The surface covered by the binder is largely helical and rich in arginine and lysine, with aromatic and small side chains lying among the positive charges. It belongs to an ArpU family phage transcriptional regulator from Enterococcus.

Target sequence: MELFEEIDVRETKFKAKRILASYRRLSRIAGQDEINLRSPIISDMPRTPSSYTNKSEDATCIRVDAENELNEINAALNRISRISKEIISMTFCENEKLTAFAIGLELGYSERSIKDLKAEALLEFADVYRDGKLIVTK

Starting minibinder, 65 residues: SYERESLRLLAIDIVDLFRDGDLTREEADSVGEEIRAAGDEELYREYMRRIDYYEARLERAAAQQ

All structures and binding outcomes described here are computed, not measured.

The binder's first helix lies against target Arg18, Ala21, Ser22 and Arg25, while the following loop and second helix cover target Phe14 and Lys17. Each round alters the parent sequence, the best design so far, and its swaps are carried forward only if predicted binding improves.

The first round puts serine in place of Asp20 and alanine in place of Glu27, which weakens the predicted interaction. Ser20 has no steady contact where aspartate paired with target Lys97. Ala27 still touches target Phe14 but cannot form the salt bridge to Lys17. The binder shifts, and either lost charge could be responsible.

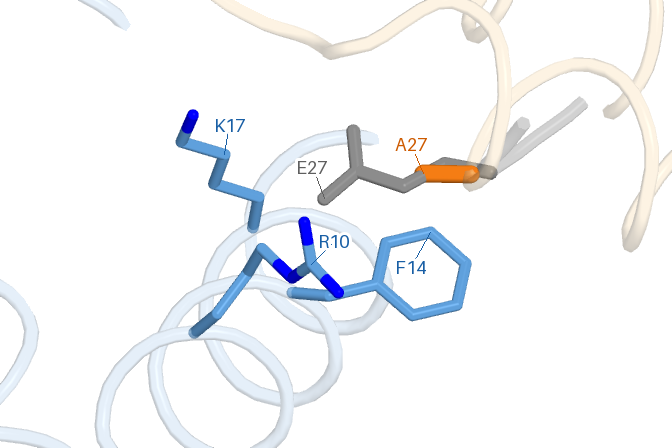
Alanine (orange) in place of Glu27 (gray), with target Arg10, Phe14 and Lys17 in blue. Here and below, any dashes link polar atoms that lie close in one sampled model; some don't hold up in repeat predictions, and the text doesn't count them.

With aspartate in place of both Ala11 and Glu27, the modelled variant seems to bind less strongly than the parent sequence. Position 11 has no steady contact either way. Asp27 stays against target Phe14 but pairs with Arg10 instead of Lys17, suggesting that reach matters, although the swaps are not separated.

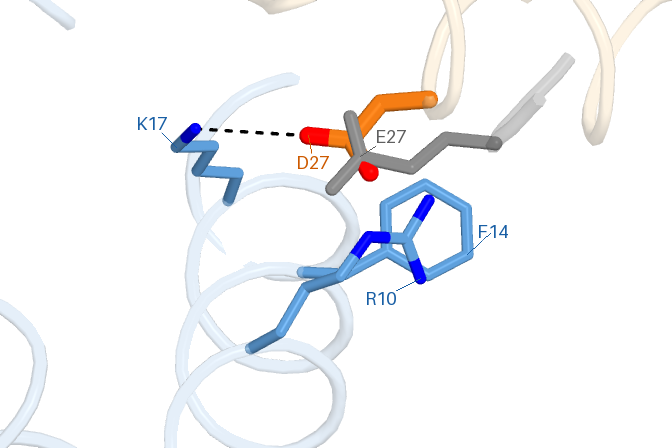
Aspartate in place of Glu27, with target Arg10, Phe14 and Lys17.

Against the parent sequence, glutamine in place of Asp13 is predicted to lose heavily on binding. The aspartate, on the first helix, rests against target Ala21 and Ser22 and pairs with Arg25. A neutral amide cannot supply that salt bridge, and the variant has no reliable placement on the target.

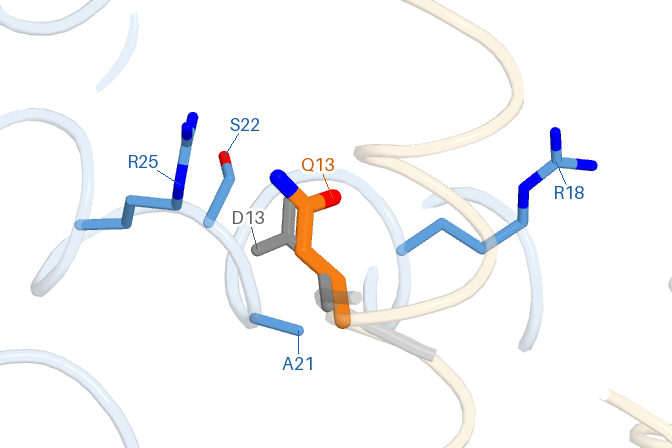
Glutamine in place of Asp13, with target Ala21, Ser22 and Arg25.

With lysine in place of Leu17 and tryptophan in place of Glu27, the computed grip loosens sharply. No convincing complex forms. Leu17 lay against target Lys17 and Ala21, and Glu27 paired with that same lysine, so adding a positive charge while removing a negative one plausibly makes this patch repulsive.

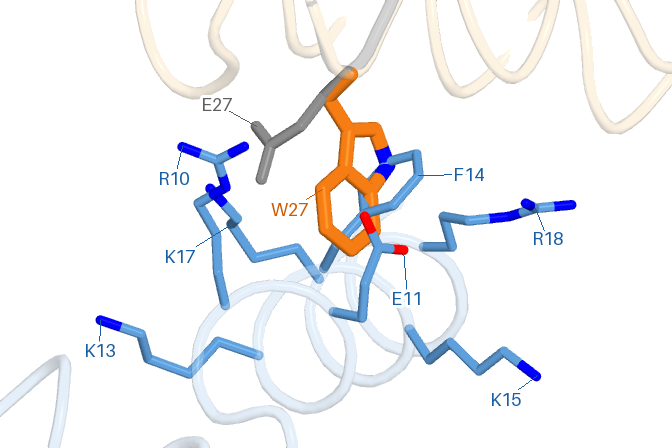
Tryptophan in place of Glu27, overlaid on the parent pose, with target Arg10, Phe14 and Lys17.

Leucine in place of Asp13 weakens the predicted interaction. In a shifted pose, leucine still covers target Ala21 and Ser22, but the salt bridge to Arg25 is gone. Nonpolar packing apparently replaces only part of what aspartate provides.

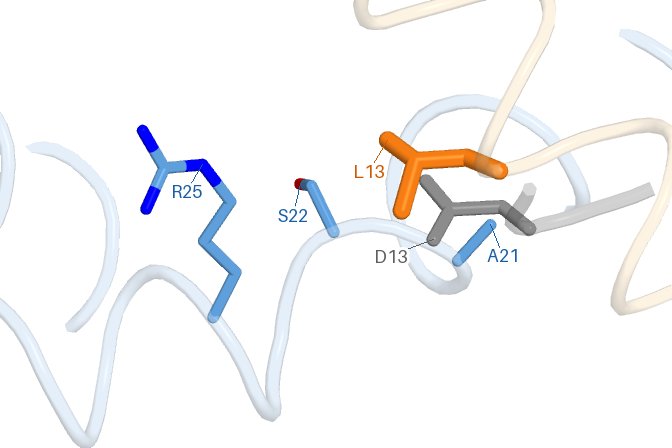
Leucine in place of Asp13, with target Ala21, Ser22 and Arg25.

The variant with valine in place of Glu27 is expected to bind far less strongly than the parent sequence. Its position on the target is uncertain. From the second helix, glutamate lays its methylene groups on target Phe14 and extends its charge to Lys17. Valine is short, neutral and less suited to helices, any of which may contribute.

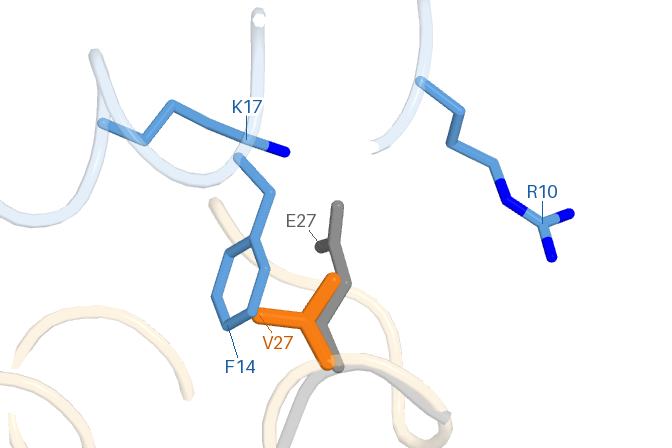
Valine in place of Glu27, overlaid on the parent pose, with target Arg10, Phe14 and Lys17.

Lysine in place of Asp13 loses to the parent sequence by a wide margin in predicted binding. No dependable binding mode emerges. The swap reverses the charge facing target Arg25, probably turning attraction into repulsion.

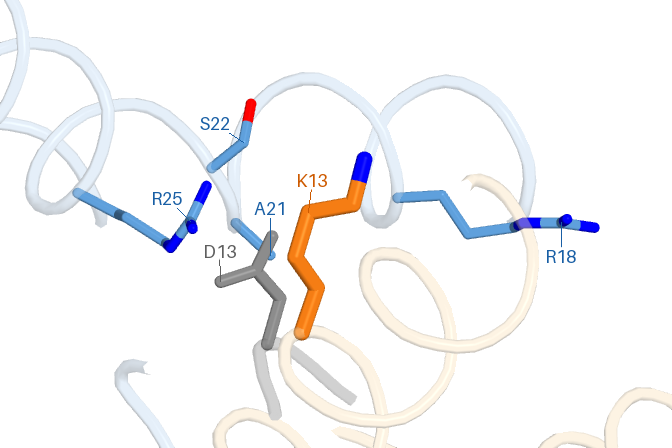
Lysine in place of Asp13, with target Arg18, Ala21, Ser22 and Arg25.

With phenylalanine in place of Leu9 and glutamate in place of Asp22, the modelled grip tightens. Phe9 lies on target Arg25 as leucine did, offering a flat ring well suited to arginine. In the loop, the longer Glu22 keeps a backbone hydrogen bond to target Lys17 and trades Lys97 for Lys118 as its salt-bridge partner. The pose shifts, and binder Leu23 gains contact with target Lys17. Neither swap can be credited alone, and both enter the parent sequence.

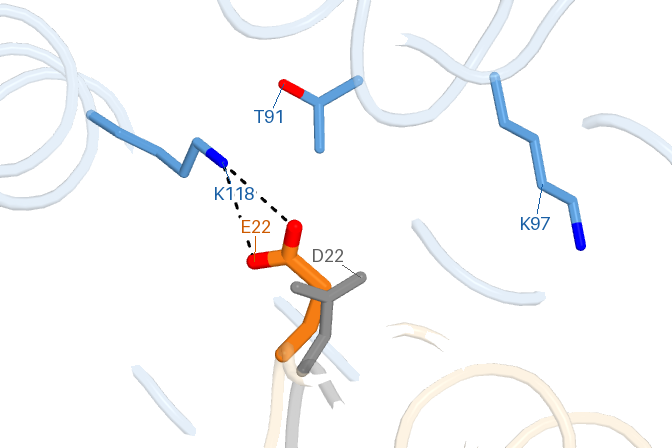
Glutamate in place of Asp22, with target Thr91, Lys97 and Lys118.

The effect of isoleucine in place of Asp13 is to weaken the computed interaction. Isoleucine touches target Ser22 but gives up Ala21 and the salt bridge to Arg25. Binder Phe9 now reaches Ser22 too, apparently without making up the difference.

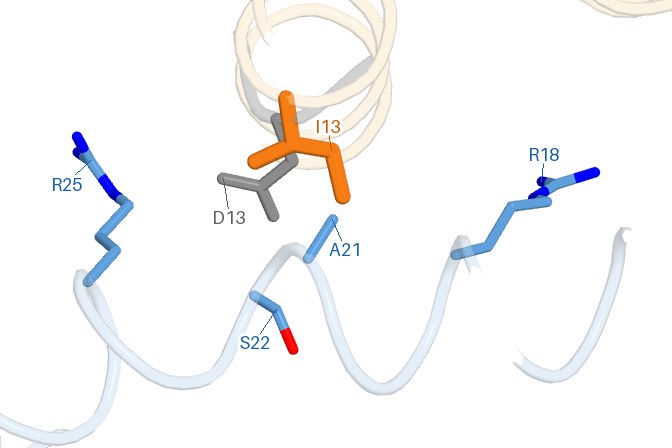
Isoleucine in place of Asp13, with target Ala21, Ser22 and Arg25.

With phenylalanine in place of Leu10 and asparagine in place of Arg19, modelled binding seems weaker than in the parent sequence. Leucine sat against target Arg18, whereas the ring only grazes Arg18 and Arg25, and binder Asp13 slips off target Ser22. Asn19 removes a positive charge near target Lys97, but poorer packing may outweigh any such relief.

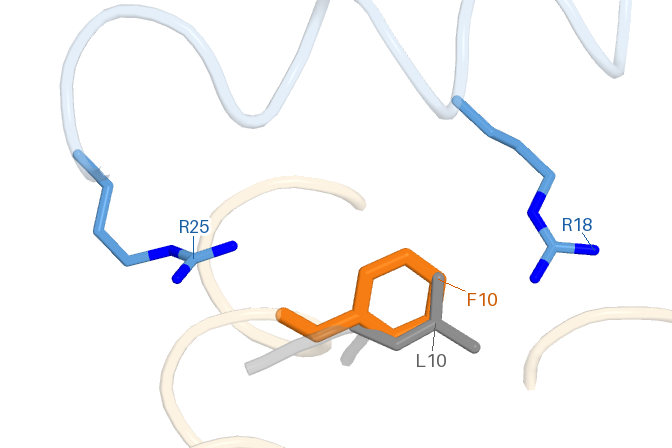
Phenylalanine in place of Leu10, with target Arg18 and Arg25.

Against the parent sequence, aspartate in place of Leu17 together with methionine in place of Ser30 is expected to lose badly on binding. The complex cannot be modelled with confidence. Ser30 only brushed target Phe14, while Leu17 nestled among target Lys17, Ala21 and Phe92. Burying a carboxylate in that largely nonpolar site is the likelier cause, though methionine may contribute.

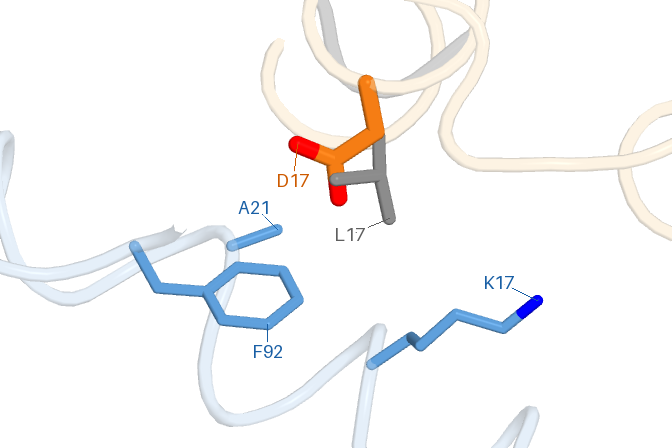
Aspartate in place of Leu17, overlaid on the parent pose, with target Lys17, Ala21 and Phe92.

With leucine in place of Glu5, the predicted grip tightens, and the swap joins the parent sequence. Neither side chain, early in the first helix, touches the target consistently, so the contacts do not explain the gain.

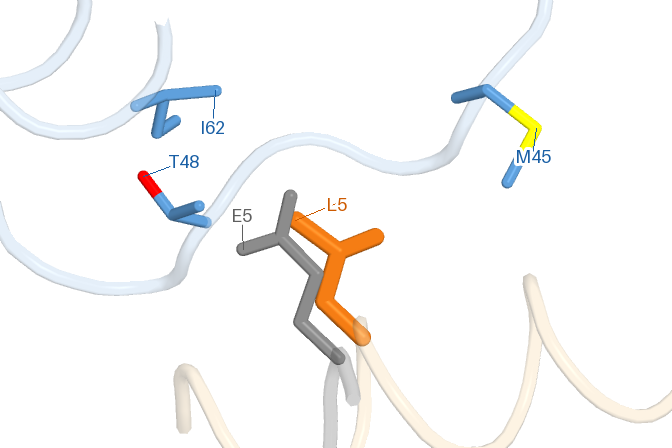
Leucine in place of Glu5, with target Met45, Thr48 and Ile62.

Methionine in place of Glu26 and phenylalanine in place of Glu27 together greatly weaken the predicted interaction. The variant has no well-defined position on the target. The two glutamates paired with target Arg10 and Lys17, respectively, and hydrophobic side chains can reproduce neither salt bridge. This round does not distinguish the two losses.

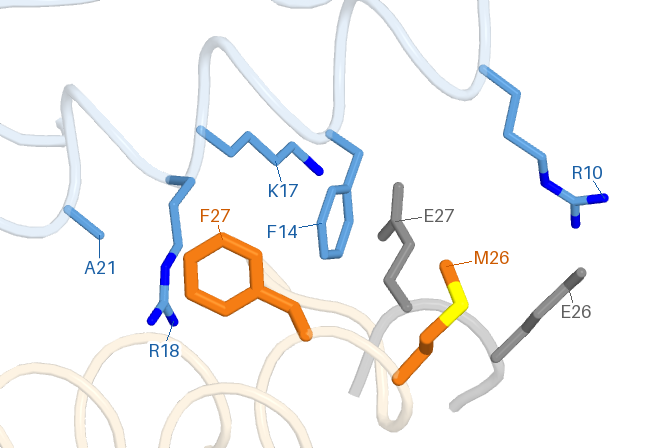
Methionine in place of Glu26 and phenylalanine in place of Glu27, with target Arg10, Phe14 and Lys17.

The variant with glutamine in place of Asp20 is predicted to bind about as strongly as the parent sequence, which is retained. Gln20, at the end of the first helix, still rests on target Lys97. Binder Asp16 takes over the salt bridge, which may explain the tolerance.

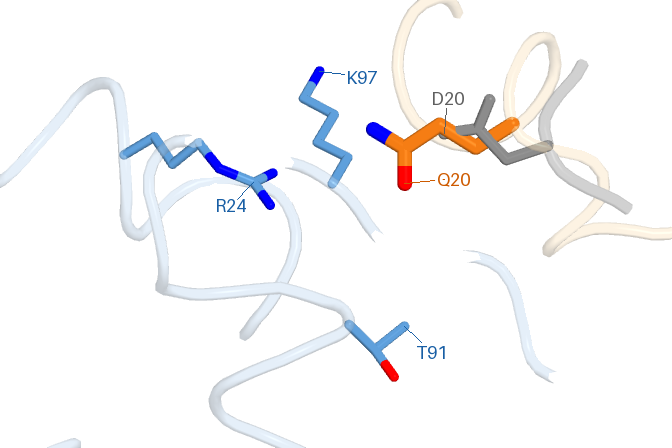
Glutamine in place of Asp20, with target Arg24, Thr91 and Lys97.

Tryptophan in place of Glu27, this time alone, loses heavily to the parent sequence in computed binding. The indole spreads over target Arg10, Glu11 and Phe14, but target Lys17 loses both its salt bridge from position 27 and its contact with binder Leu23. New links from binder Glu22 to that lysine and from binder Tyr2 to target Asp65 appear not to compensate. Broader contact need not mean a better fit.

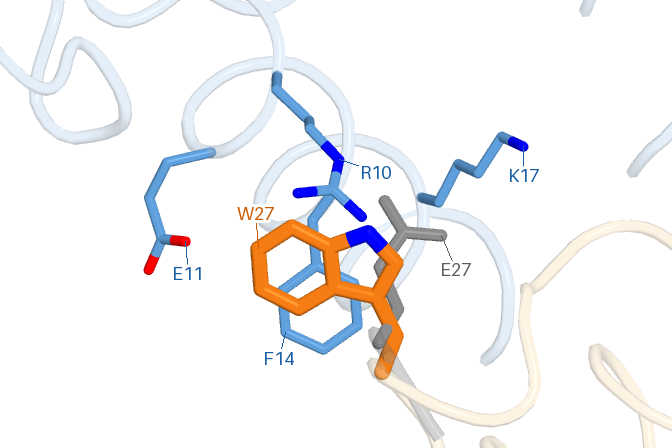
Tryptophan in place of Glu27, with target Arg10, Glu11, Phe14 and Lys17.

With valine in place of Leu17, the modelled grip tightens, and the swap is carried forward. Valine keeps contact with target Ala21 and Phe92 while releasing Lys17. As the binder shifts, its Asp13 gains packing against target Arg25 and its Glu22 against Phe92, although its Glu26 loses the salt bridge to Arg10. A smaller nonpolar residue may let the surrounding side chains settle closer.

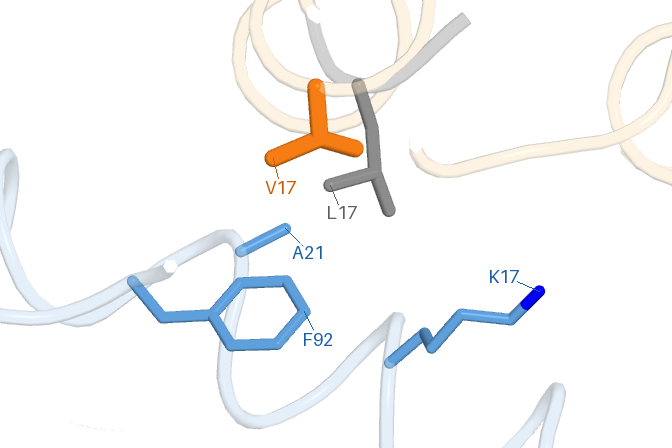
Valine in place of Leu17, with target Lys17, Ala21 and Phe92.

Glutamine in place of Val31 weakens the predicted interaction. This second-helix position exchanges packing against target Phe14 for a hydrogen bond to Arg18. Covering the aromatic ring is probably worth more than a polar contact that competes with water.

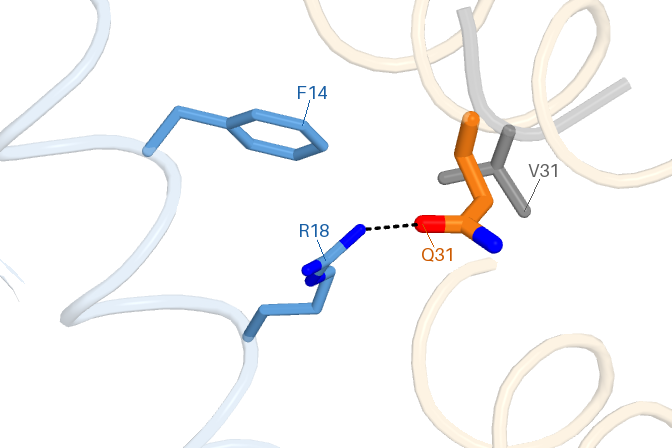
Glutamine in place of Val31, with target Phe14 and Arg18.

The best design in the series has leucine in place of Glu5, phenylalanine in place of Leu9, valine in place of Leu17 and glutamate in place of Asp22. Its interface is modelled with confidence, and its predicted binding is far better than that of the start.

Final sequence: SYERLSLRFLAIDIVDVFRDGELTREEADSVGEEIRAAGDEELYREYMRRIDYYEARLERAAAQQ

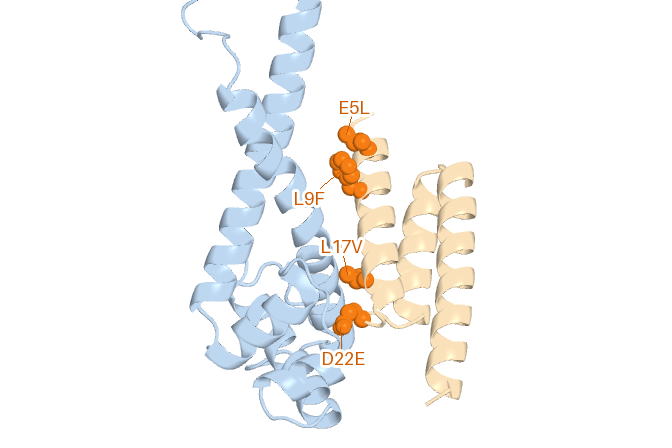
The final complex, with the target pale blue, the binder pale orange and side chains that differ from the start as orange spheres.

Against this target, the predictions favor acidic side chains arranged around compact nonpolar contacts. The clearest preferences are binder Asp13, paired with target Arg25, and binder Glu27, which spans target Phe14 and Lys17. Every variant replacing either fares worse. Binder Glu22 and Glu34 add salt bridges to target Lys118 and Arg18, while the charge of Asp20 seems dispensable when Asp16 can pair with target Lys97.

Among the binder's nonpolar positions, the predictions favor valine at 17 against target Ala21 and Phe92, and valine at 31 against Phe14. The best design also lays Leu23 on that ring, Leu10 and Ile14 on target Arg18, and Phe9 on Arg25, although Phe9 is tested only alongside Glu22. Leucine is preferred at position 5 without an evident contact. The changes to avoid are neutral or positive residues at 13, hydrophobic replacements at 27 and glutamine at 31, and, on the weaker evidence of paired swaps, a charge at 17 or an aromatic ring at 10.